# Substitutions in a minibinder against a MOSC domain-containing protein

The target is a MOSC domain-containing protein from Dermacoccaceae.

Target sequence, possibly one domain of the protein: MTMRVVHLAIYPEKGAPGVDLSTVAVEQEGLAGDRRKKAAIHLVTMPDMDQDDPPRANIVVDTAGTDLESLVGQQLQLGTVTLGVTQRPSNCPGIYADVIRPGQVSVGDDIDVTAPDQTD

Starting binder sequence: NLLAGLSREDRRLIGREYRRARREYRREQGLEGRQARYQFLFHFRRELRRRFKKRPAIRRWLRRIWSTDEERRQVEELLREFRLEQ

This is the structural model for those sequences.
Amino acid sequence: MTMRVVHLAIYPEKGAPGVDLSTVAVEQEGLAGDRRKKAAIHLVTMPDMDQDDPPRANIVVDTAGTDLESLVGQQLQLGTVTLGVTQRPSNCPGIYADVIRPGQVSVGDDIDVTAPDQTD
Amino acid sequence: NLLAGLSREDRRLIGREYRRARREYRREQGLEGRQARYQFLFHFRRELRRRFKKRPAIRRWLRRIWSTDEERRQVEELLREFRLEQ
Repeated sequence: MTMRVVHLAIYPEKGAPGVDLSTVAVEQEGLAGDRRKKAAIHLVTMPDMDQDDPPRANIVVDTAGTDLESLVGQQLQLGTVTLGVTQRPSNCPGIYADVIRPGQVSVGDDIDVTAPDQTD
Repeated sequence: NLLAGLSREDRRLIGREYRRARREYRREQGLEGRQARYQFLFHFRRELRRRFKKRPAIRRWLRRIWSTDEERRQVEELLREFRLEQ
């Protein structure tokens, strides 16, 4: 079962439309060009986006049935990036993550759950 | 059945929007392969949600139609071949 990046977006300004990206650099504080937020990265599923007021998320994931919330505490490898899943948002769907290893991610990249505390 | 629950009119509306978005997206993006396909499908679904807020069958259809790359490919093929007439 393989999760995959379906969509990438940044939100440089509060309240303004997001900017869709095909690929993006992921820095220690989040996606390059994204507005600074409490959580570095917000990930949601495609069904999470199928509502009238969808979340302003950075990474939309095709989970093929995996529950994103079950990944809290785990690490994710996508592109050259490693994320650490930290918590579930209190007021919106999906999960928040911190950046463990910066790098580049693109739409279409596979997402793998990996072991925590790796030096690579 | 990928089209279950859609009236003939709903299918026509979806097809019209698909063709319009496909022409606009291809001209502006130039992307190919898996990346371009995912980006287009995400854009198309977002436009259907925005344009057809008062068409609950279309919105229910959108919530139902995916889970694997194969189902997405089948939906795209149906959209392209049908032009979504009946």

None of these binders has been made or assayed; their structures and binding effects are all predictions.

## Design 1

Q: What happens when W66→E replaces a tryptophan in a binder loop with glutamate?

A: Predicted affinity rises sharply. The starting binder has no reliable placement on the target, whereas this design settles into one, with E66 lying against the target's P47. Removing a bulky ring may let the loop fit, or an acid may temper this arginine-rich binder's charge, but the contact alone does not explain so large a gain. This design becomes the parent sequence.

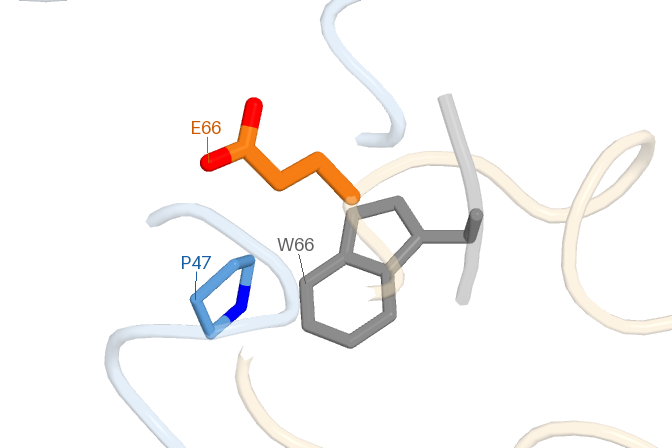
W66→E beside target P47, with the old binder laid onto the new pose, the old side chain gray, the new one orange and the target residue blue. Only one of the repeated predictions is pictured each time, with dashes for its possible hydrogen bonds; a bond that most other predictions lack is treated as absent in the text.

## Design 2

Q: What does a charge reversal in the binder's fourth helix, R72→E, do?

A: It is predicted to be neutral. Neither side chain keeps up any contact with the target, which probably explains why the charge matters so little here. Elsewhere, binder R34 and Y38 gain packing against target G108 and V107, respectively, without a net benefit. The parent sequence keeps R72.

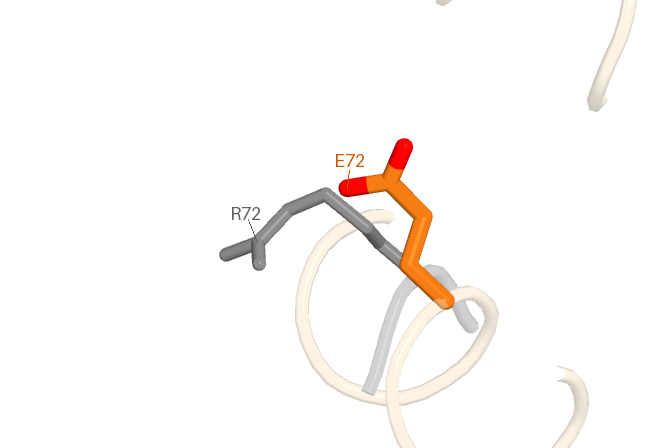
R72→E, with no target residue near enough to be drawn.

## Design 3

Q: How does Q35→R, in the binder's second helix, fare?

A: Predicted affinity is essentially unchanged. Glutamine hydrogen-bonds to the backbone of target S22 and V107 and also rests against V107. Arginine preserves only the packing, suggesting that those hydrogen bonds add little overall, perhaps because water can satisfy the same groups. Q35 stays.

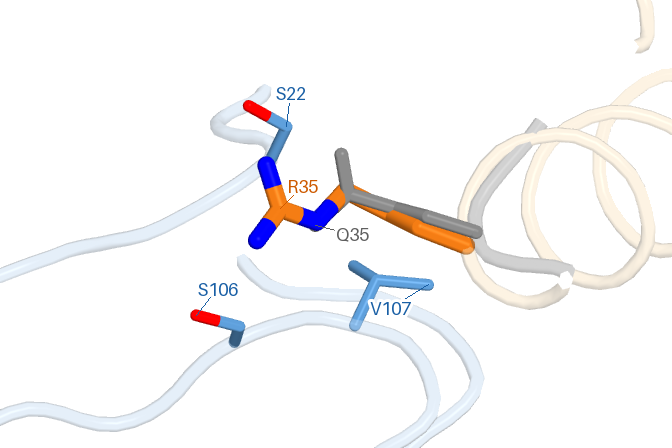
Q35→R with target S22, S106 and V107.

## Design 4

Q: Further along that helix, F42→L exchanges one hydrophobic side chain for another. What follows?

A: The predicted effect is strongly negative. F42 sits against the target's H7, M49 and V60, and with leucine the binder no longer has a convincing docked position. A broad, flat ring probably covers this largely nonpolar patch in a way that a smaller, branched side chain cannot. F42 is retained.

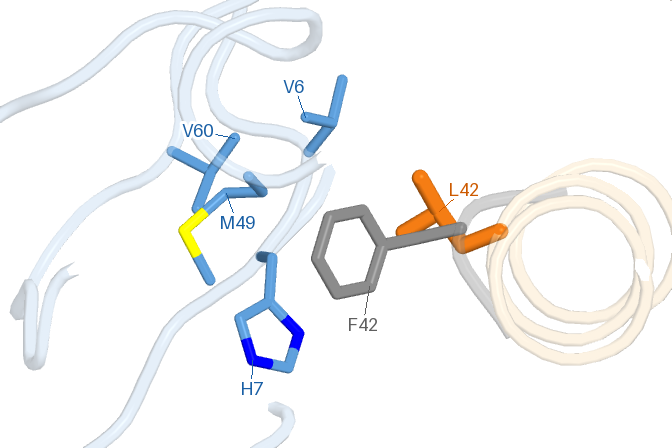
F42→L laid onto the parent's pose, near target V6, H7, M49 and V60.

## Design 5

Q: Suppose R49→D puts an acid in place of a base in the binder's second helix. What then?

A: Predicted affinity falls steeply. R49 lies against target D50, forms a salt bridge with it and hydrogen-bonds to the backbone of target M49. With aspartate, no dependable binding arrangement emerges. The likely reason is that it cannot donate that hydrogen bond and would bring negative charge toward an acidic target loop. The substitution is dropped.

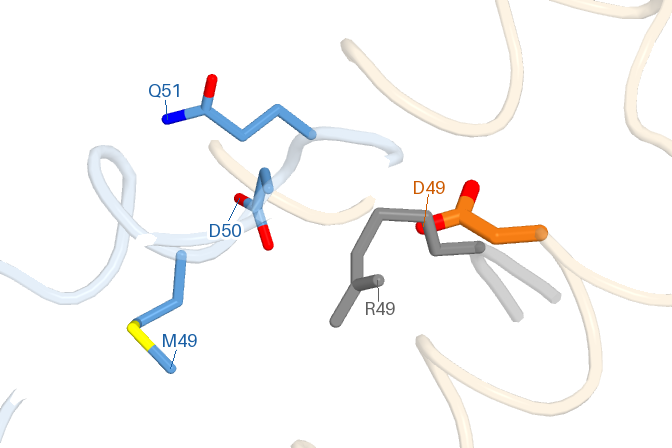
R49→D laid onto the parent's pose, near target M49, D50 and Q51.

## Design 6

Q: What is the effect of Q29→H in the binder's first helix?

A: It is predicted to be beneficial. Neither glutamine nor histidine touches the target consistently, and the change seen elsewhere is that binder Q39 stops packing against target S22. The contacts therefore leave the gain unexplained. H29 joins E66 in the parent sequence.

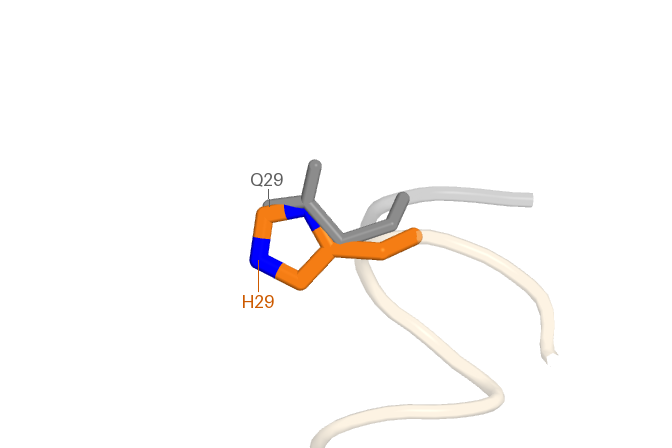
Q29→H, with no target residue within drawing distance.

## Design 7

Q: Back in the binder's second helix, what comes of Y38→V?

A: There is a large fall in predicted affinity. Y38 hydrogen-bonds to target R4 and leans on both R4 and G108, while the valine design cannot be placed on the target with any certainty. Valine is short and has no polar group, so losing the interaction with R4 is a plausible cause. Tyrosine remains.

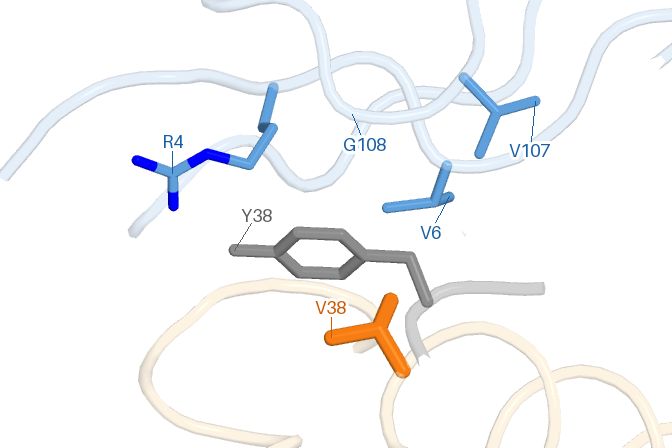
Y38→V laid onto the parent's pose, near target R4, V6, V107 and G108.

## Design 8

Q: Y38→F keeps the binder's aromatic ring and removes its hydroxyl. How does that compare with the parent sequence?

A: It is predicted to be highly deleterious, and again no well-defined complex results. Phenylalanine could in principle pack against target R4 and G108, but it cannot reproduce tyrosine's hydrogen bond to R4. Since only the hydroxyl differs, that polar link appears to be central to what Y38 contributes. The substitution is not kept.

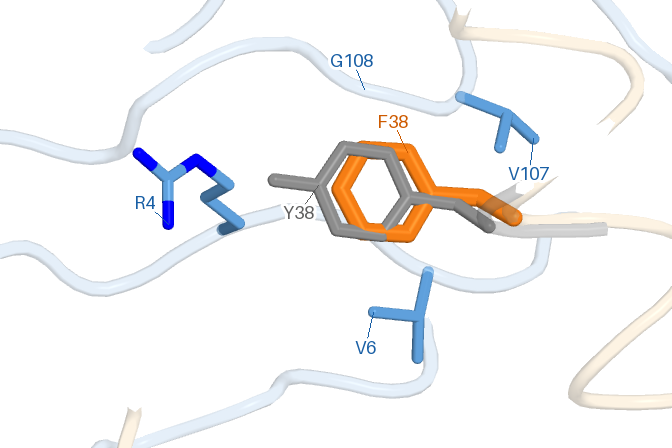
Y38→F with target R4, V6, V107 and G108.

## Design 9

Q: What if F42→H places a different ring in the binder's second helix?

A: Predicted affinity falls a long way. The packing of F42 against target H7, M49 and V60 gives way to a model with no trustworthy binding position. Histidine is flat but smaller and more polar. Taken with the leucine result, this suggests that the patch calls for both the size and the nonpolar face of phenylalanine, which stays.

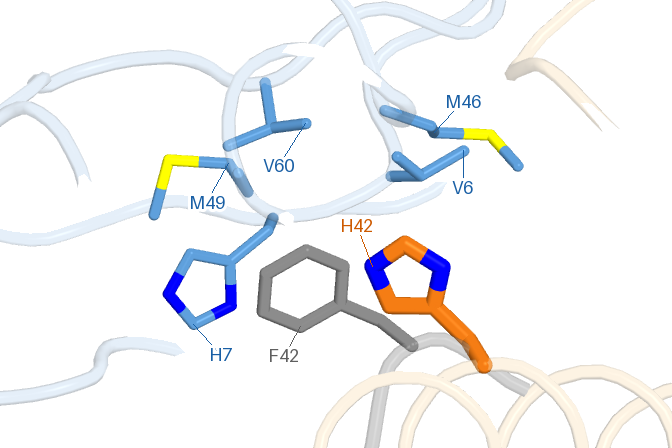
F42→H laid onto the parent's pose, near target V6, H7, M46, M49 and V60.

## Design 10

Q: In the binder's fourth helix, T68→V swaps a hydroxyl for a methyl group. What is the result?

A: The predicted effect is positive. Threonine touches target M46 and D62, hydrogen-bonding to D62 through both side chain and backbone. Valine keeps the backbone bond and the M46 contact, and trades the other D62 interactions for packing against target V6. A fully nonpolar side chain seems to suit the space between V6 and M46.

The surrounding interface adjusts too. Binder F42 now reaches target V6, and binder R34 meets target G108. Binder R49 moves its hydrogen bond from the target backbone at M49 to that at D50, while binder Q35 and R46 lose hydrogen bonds to target V107 and H7, respectively. V68 is carried forward.

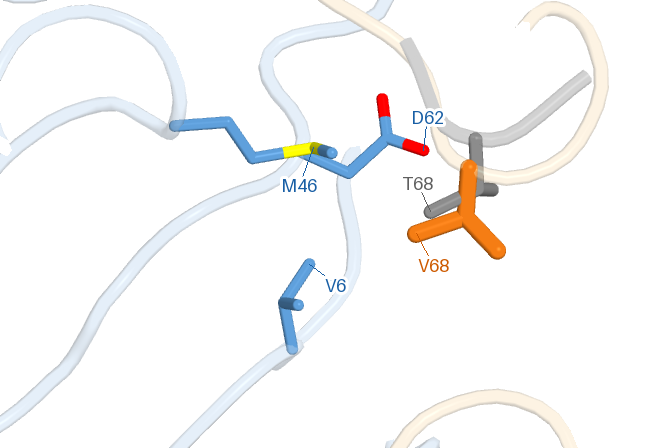
T68→V with target V6, M46 and D62.

## Design 11

Q: How does the binder respond to R34→H in its second helix?

A: Predicted affinity falls. R34 forms a salt bridge with target D110, hydrogen-bonds to the backbone of target G108 and lies against G108 and R4. Histidine holds on to the G108 interactions alone. It also removes a positive charge from beside target R4, but that relief apparently does not repay the lost salt bridge and packing. R34 is kept.

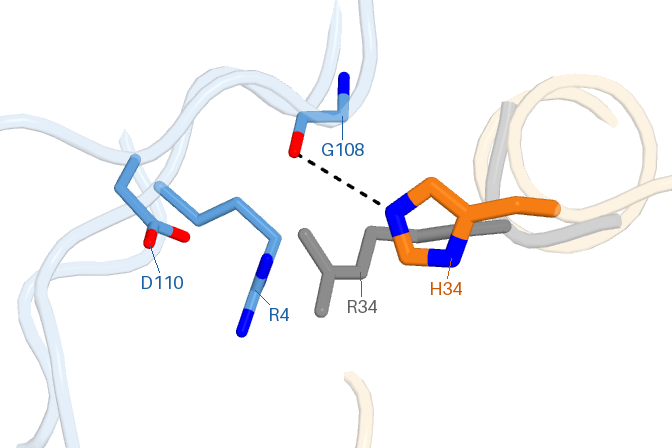
R34→H with target R4, G108 and D110.

## Design 12

Q: What happens when Y38→Q gives the binder a flexible amide in place of tyrosine?

A: The predicted effect is negative, and large. In the current parent sequence, Y38 hydrogen-bonds to target R4 and rests on R4 and V6. Glutamine only grazes these residues and their neighbors, so being polar seems insufficient without a firm interaction with R4. Binder R34 also loses its packing against target R4 and G108, as does binder F42 against V6. Although binder Q35 regains its bond to the backbone of target V107, the design is set aside.

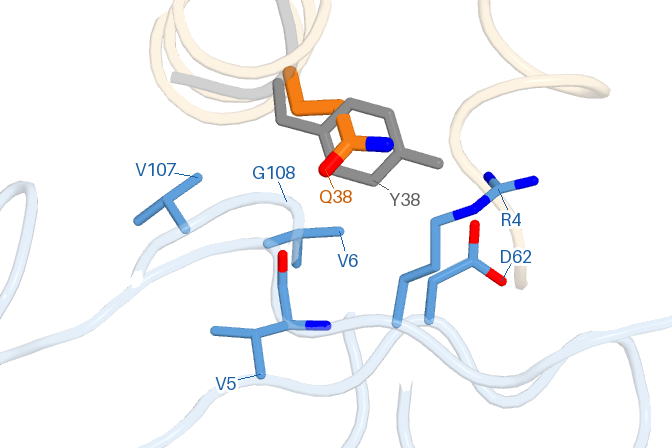
Y38→Q with target R4, V5, V6, D62, V107 and G108.

## Design 13

Q: S67→D adds an acid next to E66 in the binder's loop. What does it do?

A: It is predicted to be deleterious. Serine makes only glancing contact with target M46 and D62, whereas aspartate sets a negative charge close to that of D62. Repulsion probably outweighs the gains elsewhere, where binder R46 hydrogen-bonds to target H7 and binder V68 packs against D62. The parent sequence keeps serine.

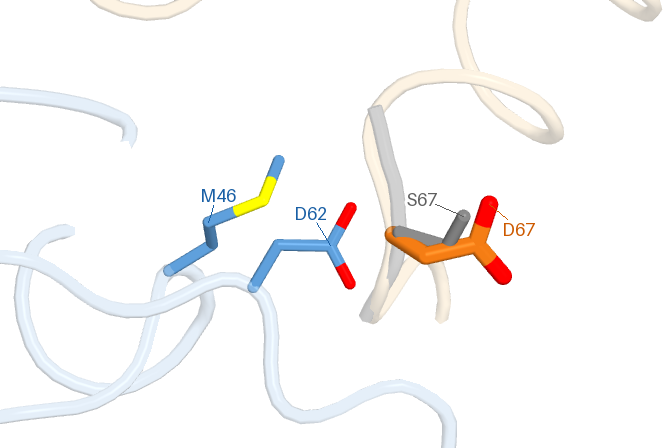
S67→D with target M46 and D62.

## Design 14

Q: What about reversing a charge in the binder's second helix with R34→D?

A: The predicted effect is negative. An acid might be expected to attract target R4, but the short aspartate finds no lasting partner, and arginine's interactions with target R4, G108 and D110 disappear. Binder Y38 also slips off target V6, while binder Q35 recovers its bond to the backbone of target V107. As with histidine, arginine's reach and charge seem to be missed, and R34 stays.

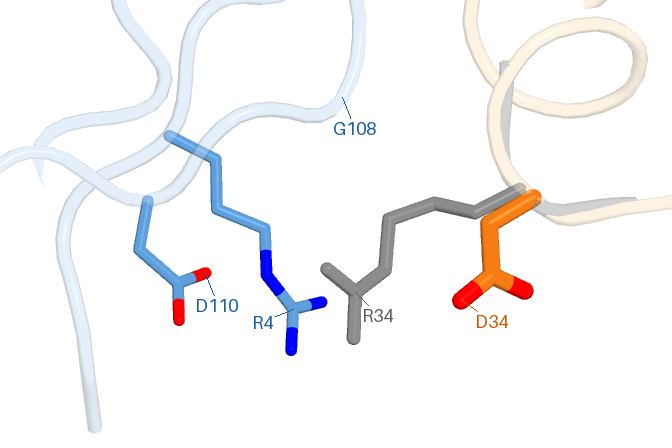
R34→D with target R4, G108 and D110.

## Design 15

Q: And if aspartate goes one helical turn further along the binder, as Y38→D?

A: Predicted affinity holds about level. Tyrosine's hydrogen bond and packing are replaced by a salt bridge to target R4. Binder D69 pairs with R4 as well, while binder F42 loses touch with target V6. Charge pairing plausibly makes up for the missing ring, an option that valine, phenylalanine and glutamine lack. With no clear gain, the parent sequence retains Y38.

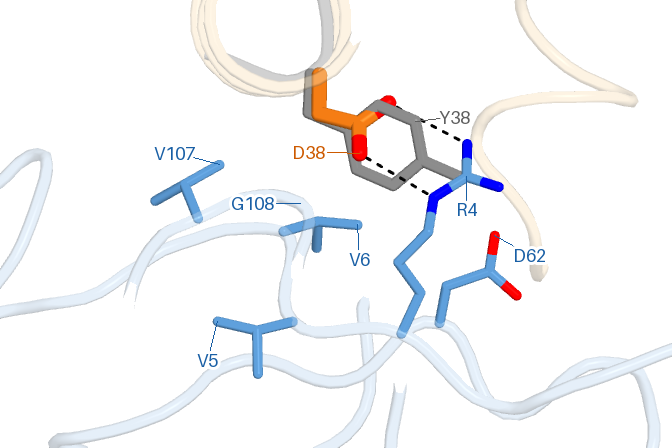
Y38→D with target R4, V5, V6, D62, V107 and G108.

## Design 16

Q: What follows from Q39→P at the neighboring binder position?

A: Predicted affinity falls sharply. Glutamine lies against target S22 and V107, and proline keeps only the V107 contact. Binder R34 also loses its packing against target R4 and G108 and its salt bridge to D110. Proline lacks the backbone amide hydrogen that a helix relies on, so distortion of the second helix could explain these more distant losses. Q39 is retained.

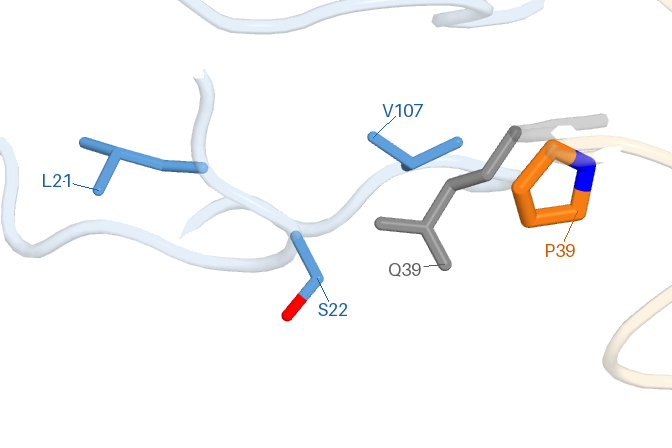
Q39→P with target L21, S22 and V107.

## What this target wants from a binder

The best design overall is Design 10, which combines W66→E, Q29→H and T68→V and has far higher predicted affinity than the starting binder.

Its sequence: NLLAGLSREDRRLIGREYRRARREYRREHGLEGRQARYQFLFHFRRELRRRFKKRPAIRRWLRRIESVDEERRQVEELLREFRLEQ

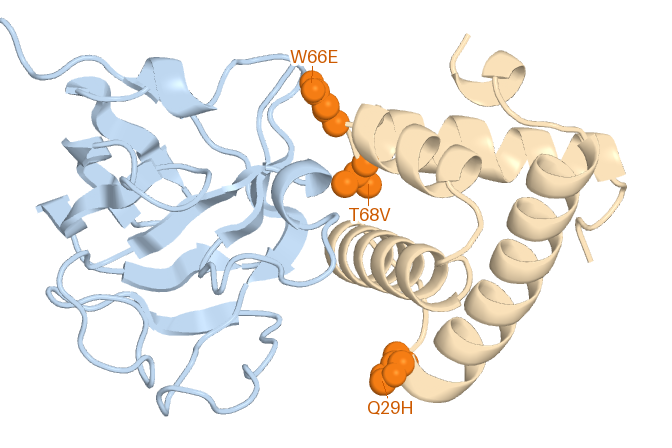
The whole final complex, with the target pale blue, the binder pale orange and the substituted side chains H29, E66 and V68 as orange spheres.

The predictions favor an interface carried by the binder's second helix. At its center, position 42 calls for phenylalanine against target V6, H7, M49 and V60. Position 38 needs a side chain that engages target R4, either tyrosine through a hydrogen bond or aspartate through a salt bridge. Binder Q35 and Q39 cover target S22 and V107, and position 35 also accepts arginine.

Around this center, the models place binder arginines opposite target acids. R34 pairs with D110, and R49 pairs with D52 while bonding to the backbone of the same target loop; the replacements tried at both lower predicted affinity. Binder R45, R46 and R59 pair with target D50, D20 and D52, respectively, though no substitution tests their importance.

Outside the second helix, the predictions favor valine at binder position 68 against target V6 and M46, glutamate over tryptophan at 66 beside target P47 and, for reasons the contacts do not reveal, histidine at 29. They argue against aspartate at binder positions 34, 49 and 67, all near target acids, against leucine or histidine at 42, against valine, phenylalanine or glutamine at 38, and against proline at 39, within the helix that holds most of the interface.